Client: My target is a DUF86 domain-containing protein from an unclassified Curtobacterium: MSGSTEQRLDDLIAACTRIEEYIADPAVPEAVVLDAVRMRLVDIASSARQLPPTMTAAEPTIPWSQVSALGERLTGRHGETPASLLLRTARTDVPVLRDAAIRMRARCPGPGR

My starting design is a 66-residue minibinder: NNMTYFGLLVLYLDLIEATFFYSKSSKAGDKKAEAAYKKEADELKEKIKQAIEQLEQEEAEEAAAQ

Predicted complex (target, then binder):
Amino acid sequence: MSGSTEQRLDDLIAACTRIEEYIADPAVPEAVVLDAVRMRLVDIASSARQLPPTMTAAEPTIPWSQVSALGERLTGRHGETPASLLLRTARTDVPVLRDAAIRMRARCPGPGR
Amino acid sequence: NNMTYFGLLVLYLDLIEATFFYSKSSKAGDKKAEAAYKKEADELKEKIKQAIEQLEQEEAEEAAAQ
């Protein structure tokens, strides 16, 4: 699938949205939530890596280099990530990233613009 | 210097990796690699301590400001 900036932002927003849904649902066992959060953070890192620097420079409060770096670290790790750190990241920083991605998406010229 | 949980997560994941290779190098008798990974792990532990302190300070400031 050929990527566009709009597609990468849509993927990023969707992954952030999925995380917010998982952590909000009390019926989902914590182990399942943690696995889902890890996988969505990998997706977030992948999409973030593909964004043009001009786009990410417009949202400088997001630590784009750190977000981008998560993918390899989460897939190649040799131990377990603390549950509390994953959940704090999901509760505190993912919503801020999602809002930034929505702003960036709104600035795209897009098809039909 | 705003610290985020994304940044803390990166530091912690790097510490896990350094600790793994420290143990692997120690079992292999590779003293040079063992010392290098120990030094890296110790540096990461200090960066993590500082990152946690910064996050706690930022949260306290936000709470005070409403």

Where do they meet?

Consultant: The binder's first helix lies against a mostly helical site, which includes the target's nonpolar V67, L70, L74 and L85, its charged R73 and D93, and a loop carrying H78. All structures and binding effects here are predictions, not measurements, and may be mistaken. Each mutant is compared with the parent sequence, meaning the best design so far.

Client: Binder F6 sits among target P63, V67, L70, T89, D93, V94 and L97. Is F to Y at position 6 likely to gain or lose affinity?

Consultant: It is predicted to lose a great deal. The mutant has no reliable bound arrangement, so I can only infer that this largely nonpolar pocket accommodates an added hydroxyl poorly.

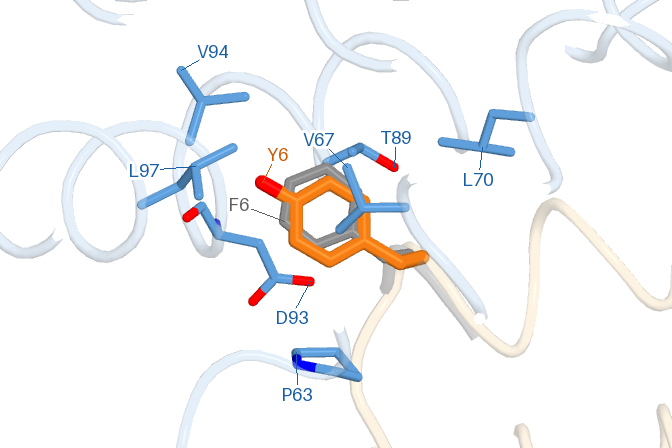
F to Y at position 6 among target V67, L70, D93 and L97, with the old side chain gray, the new one orange and target residues blue. Only one of the repeated predictions is pictured each time, with dashes for its possible hydrogen bonds; a bond that most other predictions lack is treated as absent in the text.

Client: Binder Y12 rests on target P82 and L85. Suppose Y to M at position 12 were present. Would this be a poorer binder?

Consultant: No, it is expected to be about as good as before. Methionine reaches the same residues, suggesting that the aromatic ring is dispensable.

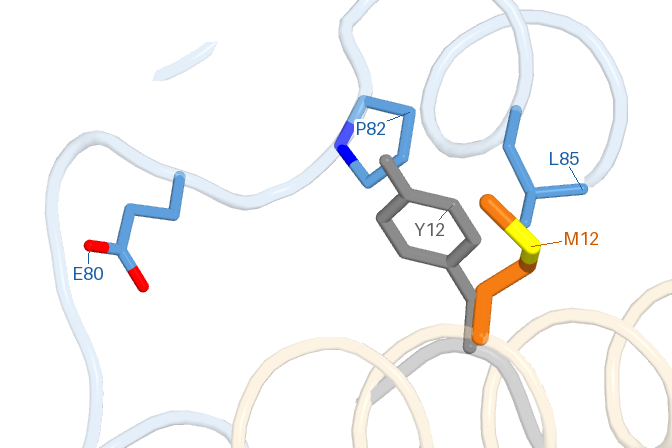
Y to M at position 12, beside target E80, P82 and L85.

Client: Would Y to I at position 12, against that same patch, strengthen the grip?

Consultant: No, predicted binding stays roughly where it is. Isoleucine keeps both contacts, and binder F21 now meets target H78, without evident benefit.

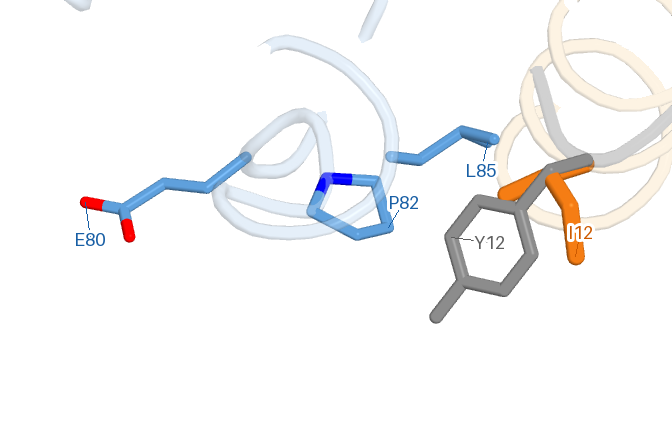
Y to I at position 12, beside target E80, P82 and L85.

Client: Binder L13 lies against target R73 and L74. How's binding affected by L to V at position 13?

Consultant: Very negatively, in the prediction, and the binder cannot be placed with confidence. Valine is shorter and branches next to the backbone, so it may fail to reach the surface that leucine covers.

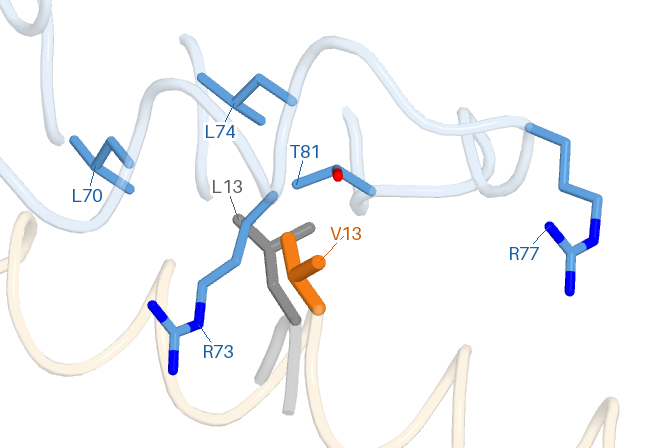
L to V at position 13, with target L70, R73, L74 and T81.

Client: Binder Q50, on the second helix, has no lasting contact with the target. Assess Q to K at position 50: a gain or a loss?

Consultant: Likely neither; computed affinity holds. Lysine also stays clear of the target, which probably explains why the added charge matters so little.

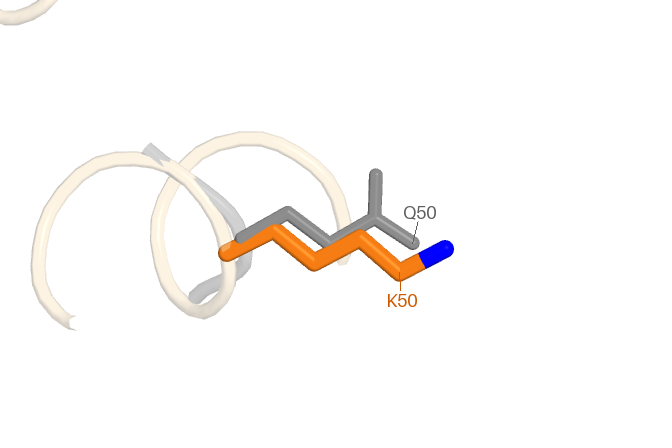
Q to K at position 50, with no target residue near enough to show.

Client: Suppose the tyrosine touching target P82 and L85 shrinks, with Y to V at position 12. Is the binder poorer?

Consultant: No, it is predicted to be better, and this mutant becomes the parent sequence. Valine touches P82 and L85 too. A compact side chain may let the helix settle more comfortably, but the contacts don't explain its advantage over tyrosine, methionine or isoleucine.

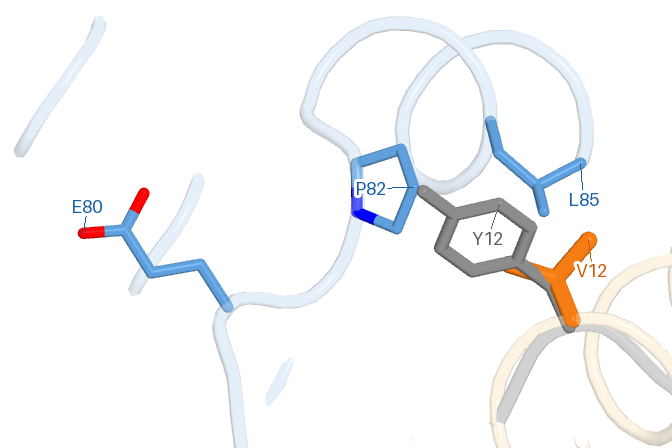
Y to V at position 12, beside target E80, P82 and L85.

Client: In this parent sequence, binder L9 contacts target L70 and L85. Would L to Y at position 9 tighten the grip?

Consultant: No, it greatly weakens the modelled grip. Tyrosine adds target L74, T81 and L86, with a hydrogen bond to T81, and binder V10 reaches target A69. However, binder F6 loses target P63, V94 and L97. The larger ring may lever F6 partly out of its pocket.

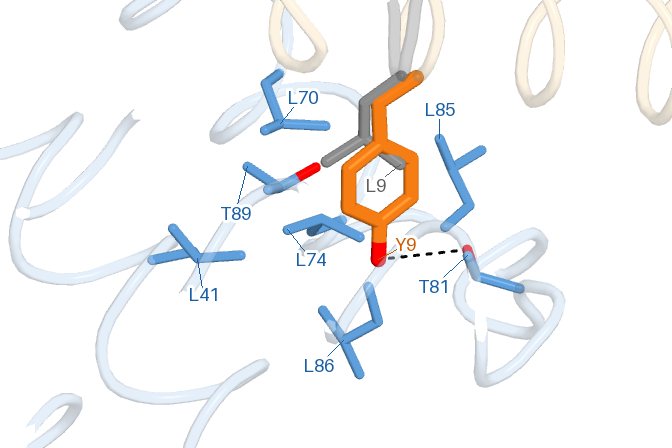
L to Y at position 9, among target L70, L74, T81, L85 and L86.

Client: Binder L13 now touches target T81 as well as R73 and L74. What does L to F at position 13 do to binding?

Consultant: Predicted binding falls sharply. The ring adds target L70, while binder Y5 and L9 pick up target L85 and L86, respectively. But binder D14 stops nestling against target R73, and binder I16 leaves target G79. The extra bulk plausibly shifts the helix.

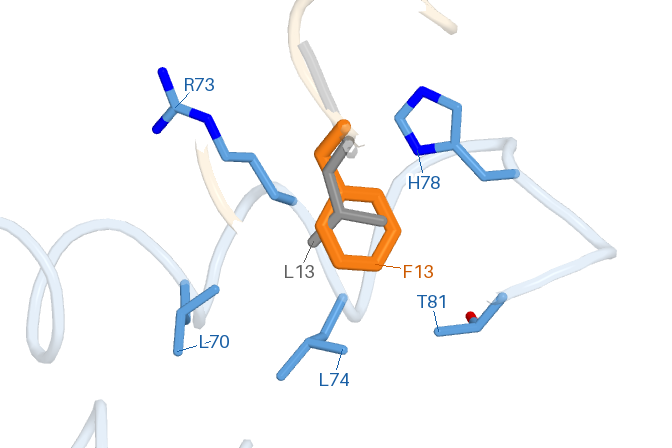
L to F at position 13, with target L70, R73, L74 and T81.

Client: Binder I16 leans on G79 in the target's loop. Is I to E at position 16 likely to raise or lower affinity?

Consultant: Neither; affinity is expected to hold. Glutamate only grazes target R77 and E80, so the G79 contact alone seems to contribute little.

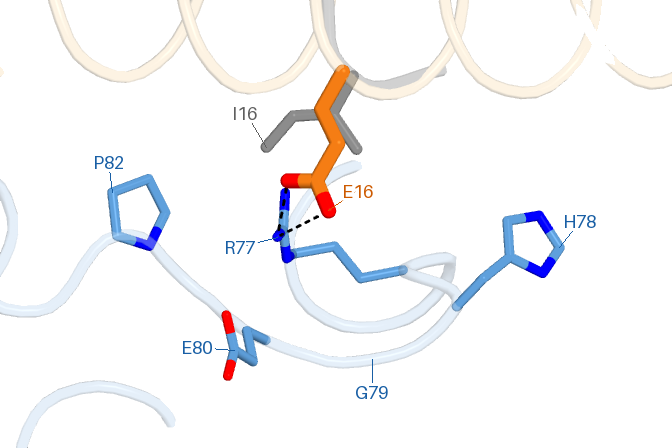
I to E at position 16, near target R77, G79 and E80.

Client: Binder F6 occupies the pocket around target V67, L70 and L97. Suppose we have F to R at position 6. Does the binder become poorer?

Consultant: Yes, far poorer by prediction, with no dependable placement on the target. The likely cost is burying a charge among nonpolar side chains, even with target D93 nearby.

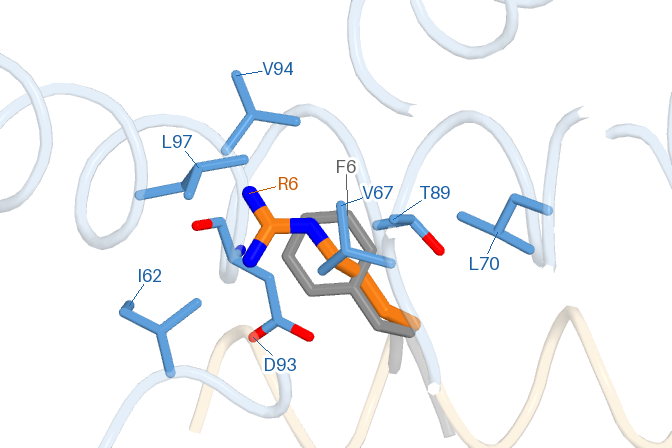
F to R at position 6, laid onto the parent sequence's pose, with target V67, L70, D93 and L97.

Client: Would F to Y at position 6, in that same pocket, strengthen binding now that the parent sequence carries V12?

Consultant: No, computed binding is again much weaker. This time there is a bound structure: tyrosine keeps the backbone hydrogen bond to target D93 and adds a bond to that residue's backbone, but loses target V94. Binder G7 also gains a backbone hydrogen bond to target Q66. The new bonds apparently cannot repay a poorer nonpolar fit.

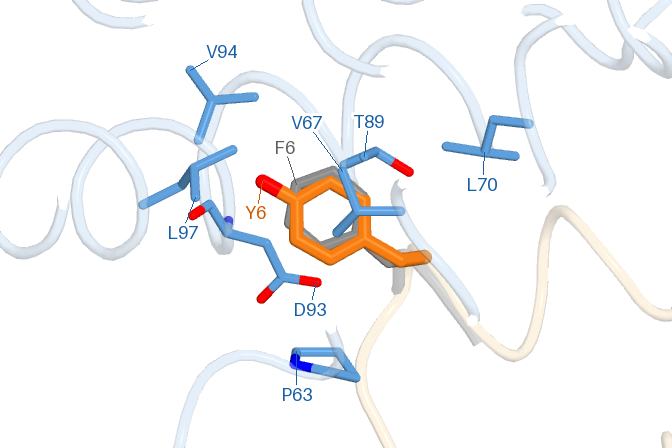
F to Y at position 6, with target V67, L70, D93 and V94.

Client: Binder L8 touches only target L85. How's binding affected by L to Y at position 8?

Consultant: Negatively, as modelled. Tyrosine still meets L85, and binder Y5 joins it there, so the contacts leave the decline unexplained.

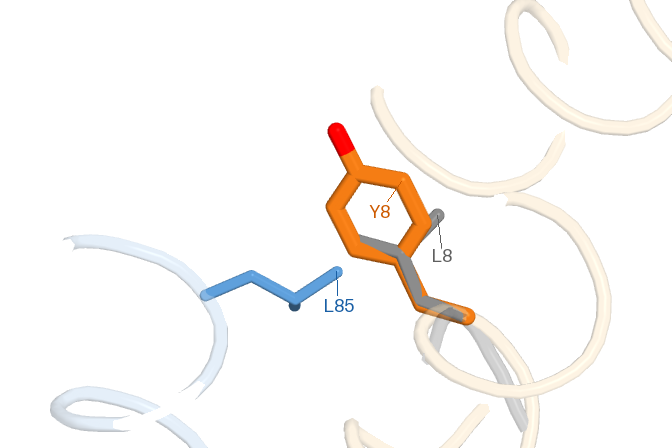
L to Y at position 8, beside target L85.

Client: Binder E17 lies against target H78. Assess whether E to R at position 17 gains or loses affinity.

Consultant: It is predicted to gain, and this replacement joins V12 in the parent sequence. Arginine keeps the H78 contact, and binder I16 now reaches H78 too. Arginine's length and flat guanidinium group may suit the histidine ring.

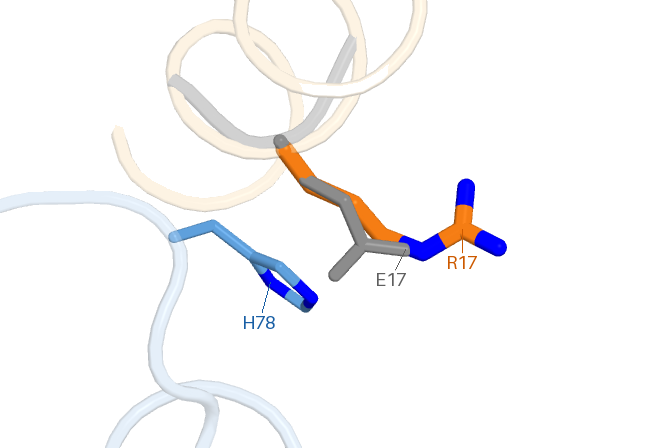
E to R at position 17, beside target H78.

Client: Suppose that arginine on target H78 gives way, with R to H at position 17. Would the binder be poorer?

Consultant: Yes, a poorer one is predicted. Histidine only brushes H78, which fits the idea that this position needs reach.

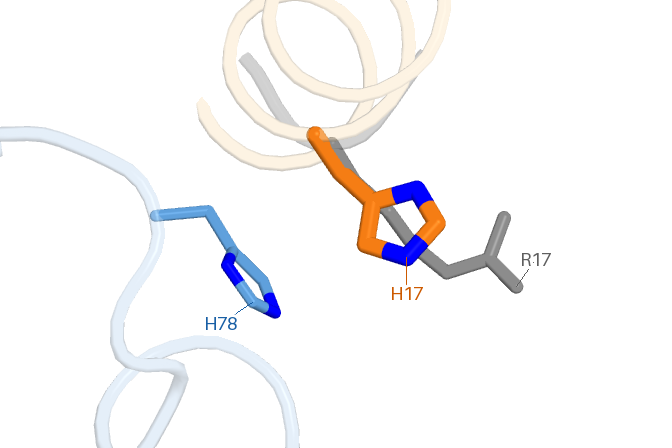
R to H at position 17, beside target H78.

Client: Binder F20 also rests on target H78. Would F to M at position 20 strengthen the hold?

Consultant: No, it is expected to weaken it. Methionine makes only glancing contact with target R77, while binder I16 loses target G79 and binder F21 loses H78. The ring at position 20 may steady this stretch against the loop.

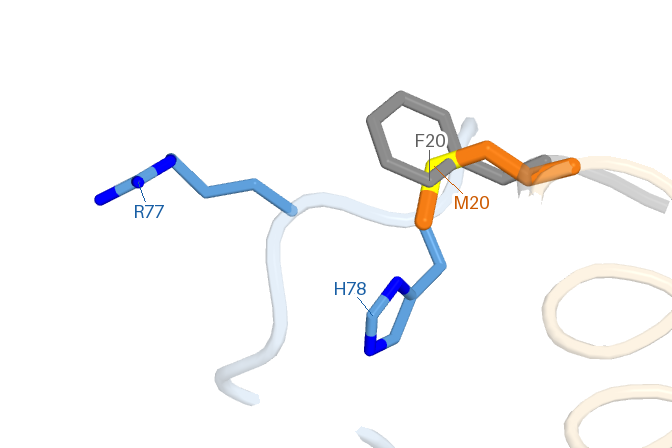
F to M at position 20, near target R77 and H78.

Client: With binder L13 against target R73, L74 and T81, how's binding affected by L to E at position 13?

Consultant: It isn't, really, according to the prediction. Glutamate keeps those contacts and hydrogen-bonds to T81. Like leucine, it extends farther than valine without phenylalanine's bulk, so size and shape may matter more here than polarity.

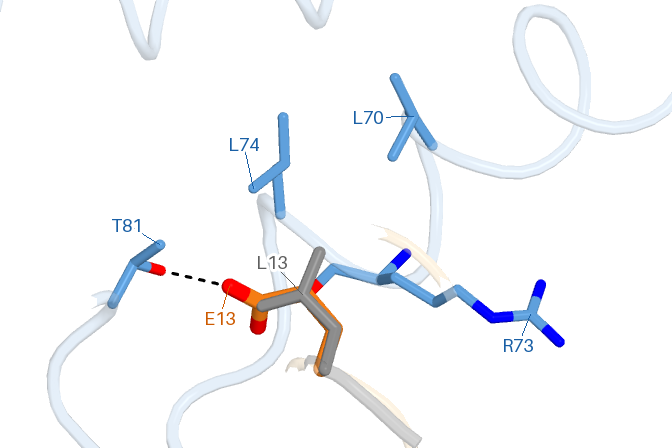
L to E at position 13, with target R73, L74 and T81.

Client: Which design comes out best?

Consultant: The one carrying Y to V at position 12 and E to R at position 17, predicted to bind far better than the start and with a confidently modelled interface: NNMTYFGLLVLVLDLIRATFFYSKSSKAGDKKAEAAYKKEADELKEKIKQAIEQLEQEEAEEAAAQ

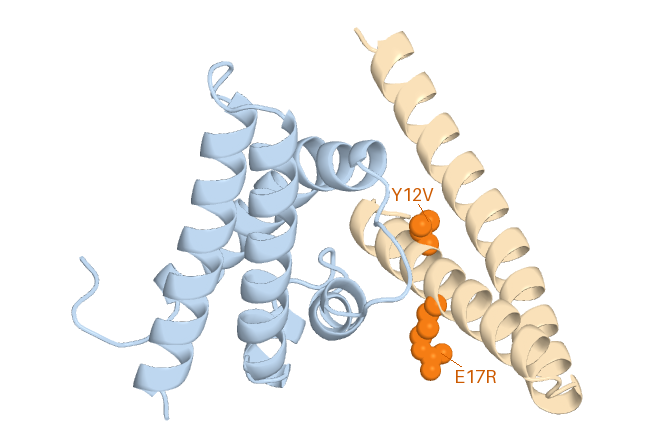
The whole final complex, with the target pale blue, the binder pale orange and the side chains that differ from the start as orange spheres.

Client: So what does this target want from a binder?

Consultant: The predictions favor a helix with phenylalanine at position 6, filling the pocket around target V67, L70, V94 and L97, and leucine at 9, against target L70 and L85. They prefer leucine over tyrosine at 8, compact valine at 12, and a medium-sized side chain, leucine or glutamate, at 13. Around target H78, they favor a long arginine at 17 and phenylalanine at 20. Binder Y5, V10 and D14, which forms a salt bridge with target R73, also line the interface, though no replacement tests them. Positions 16 and 50 each tolerate a charged replacement.

They argue against a hydroxyl or positive charge at 6, large rings at 9 or 13, valine at 13, histidine at 17 and methionine at 20. Be wary of a replacement that adds contacts of its own while pulling other binder residues off the target.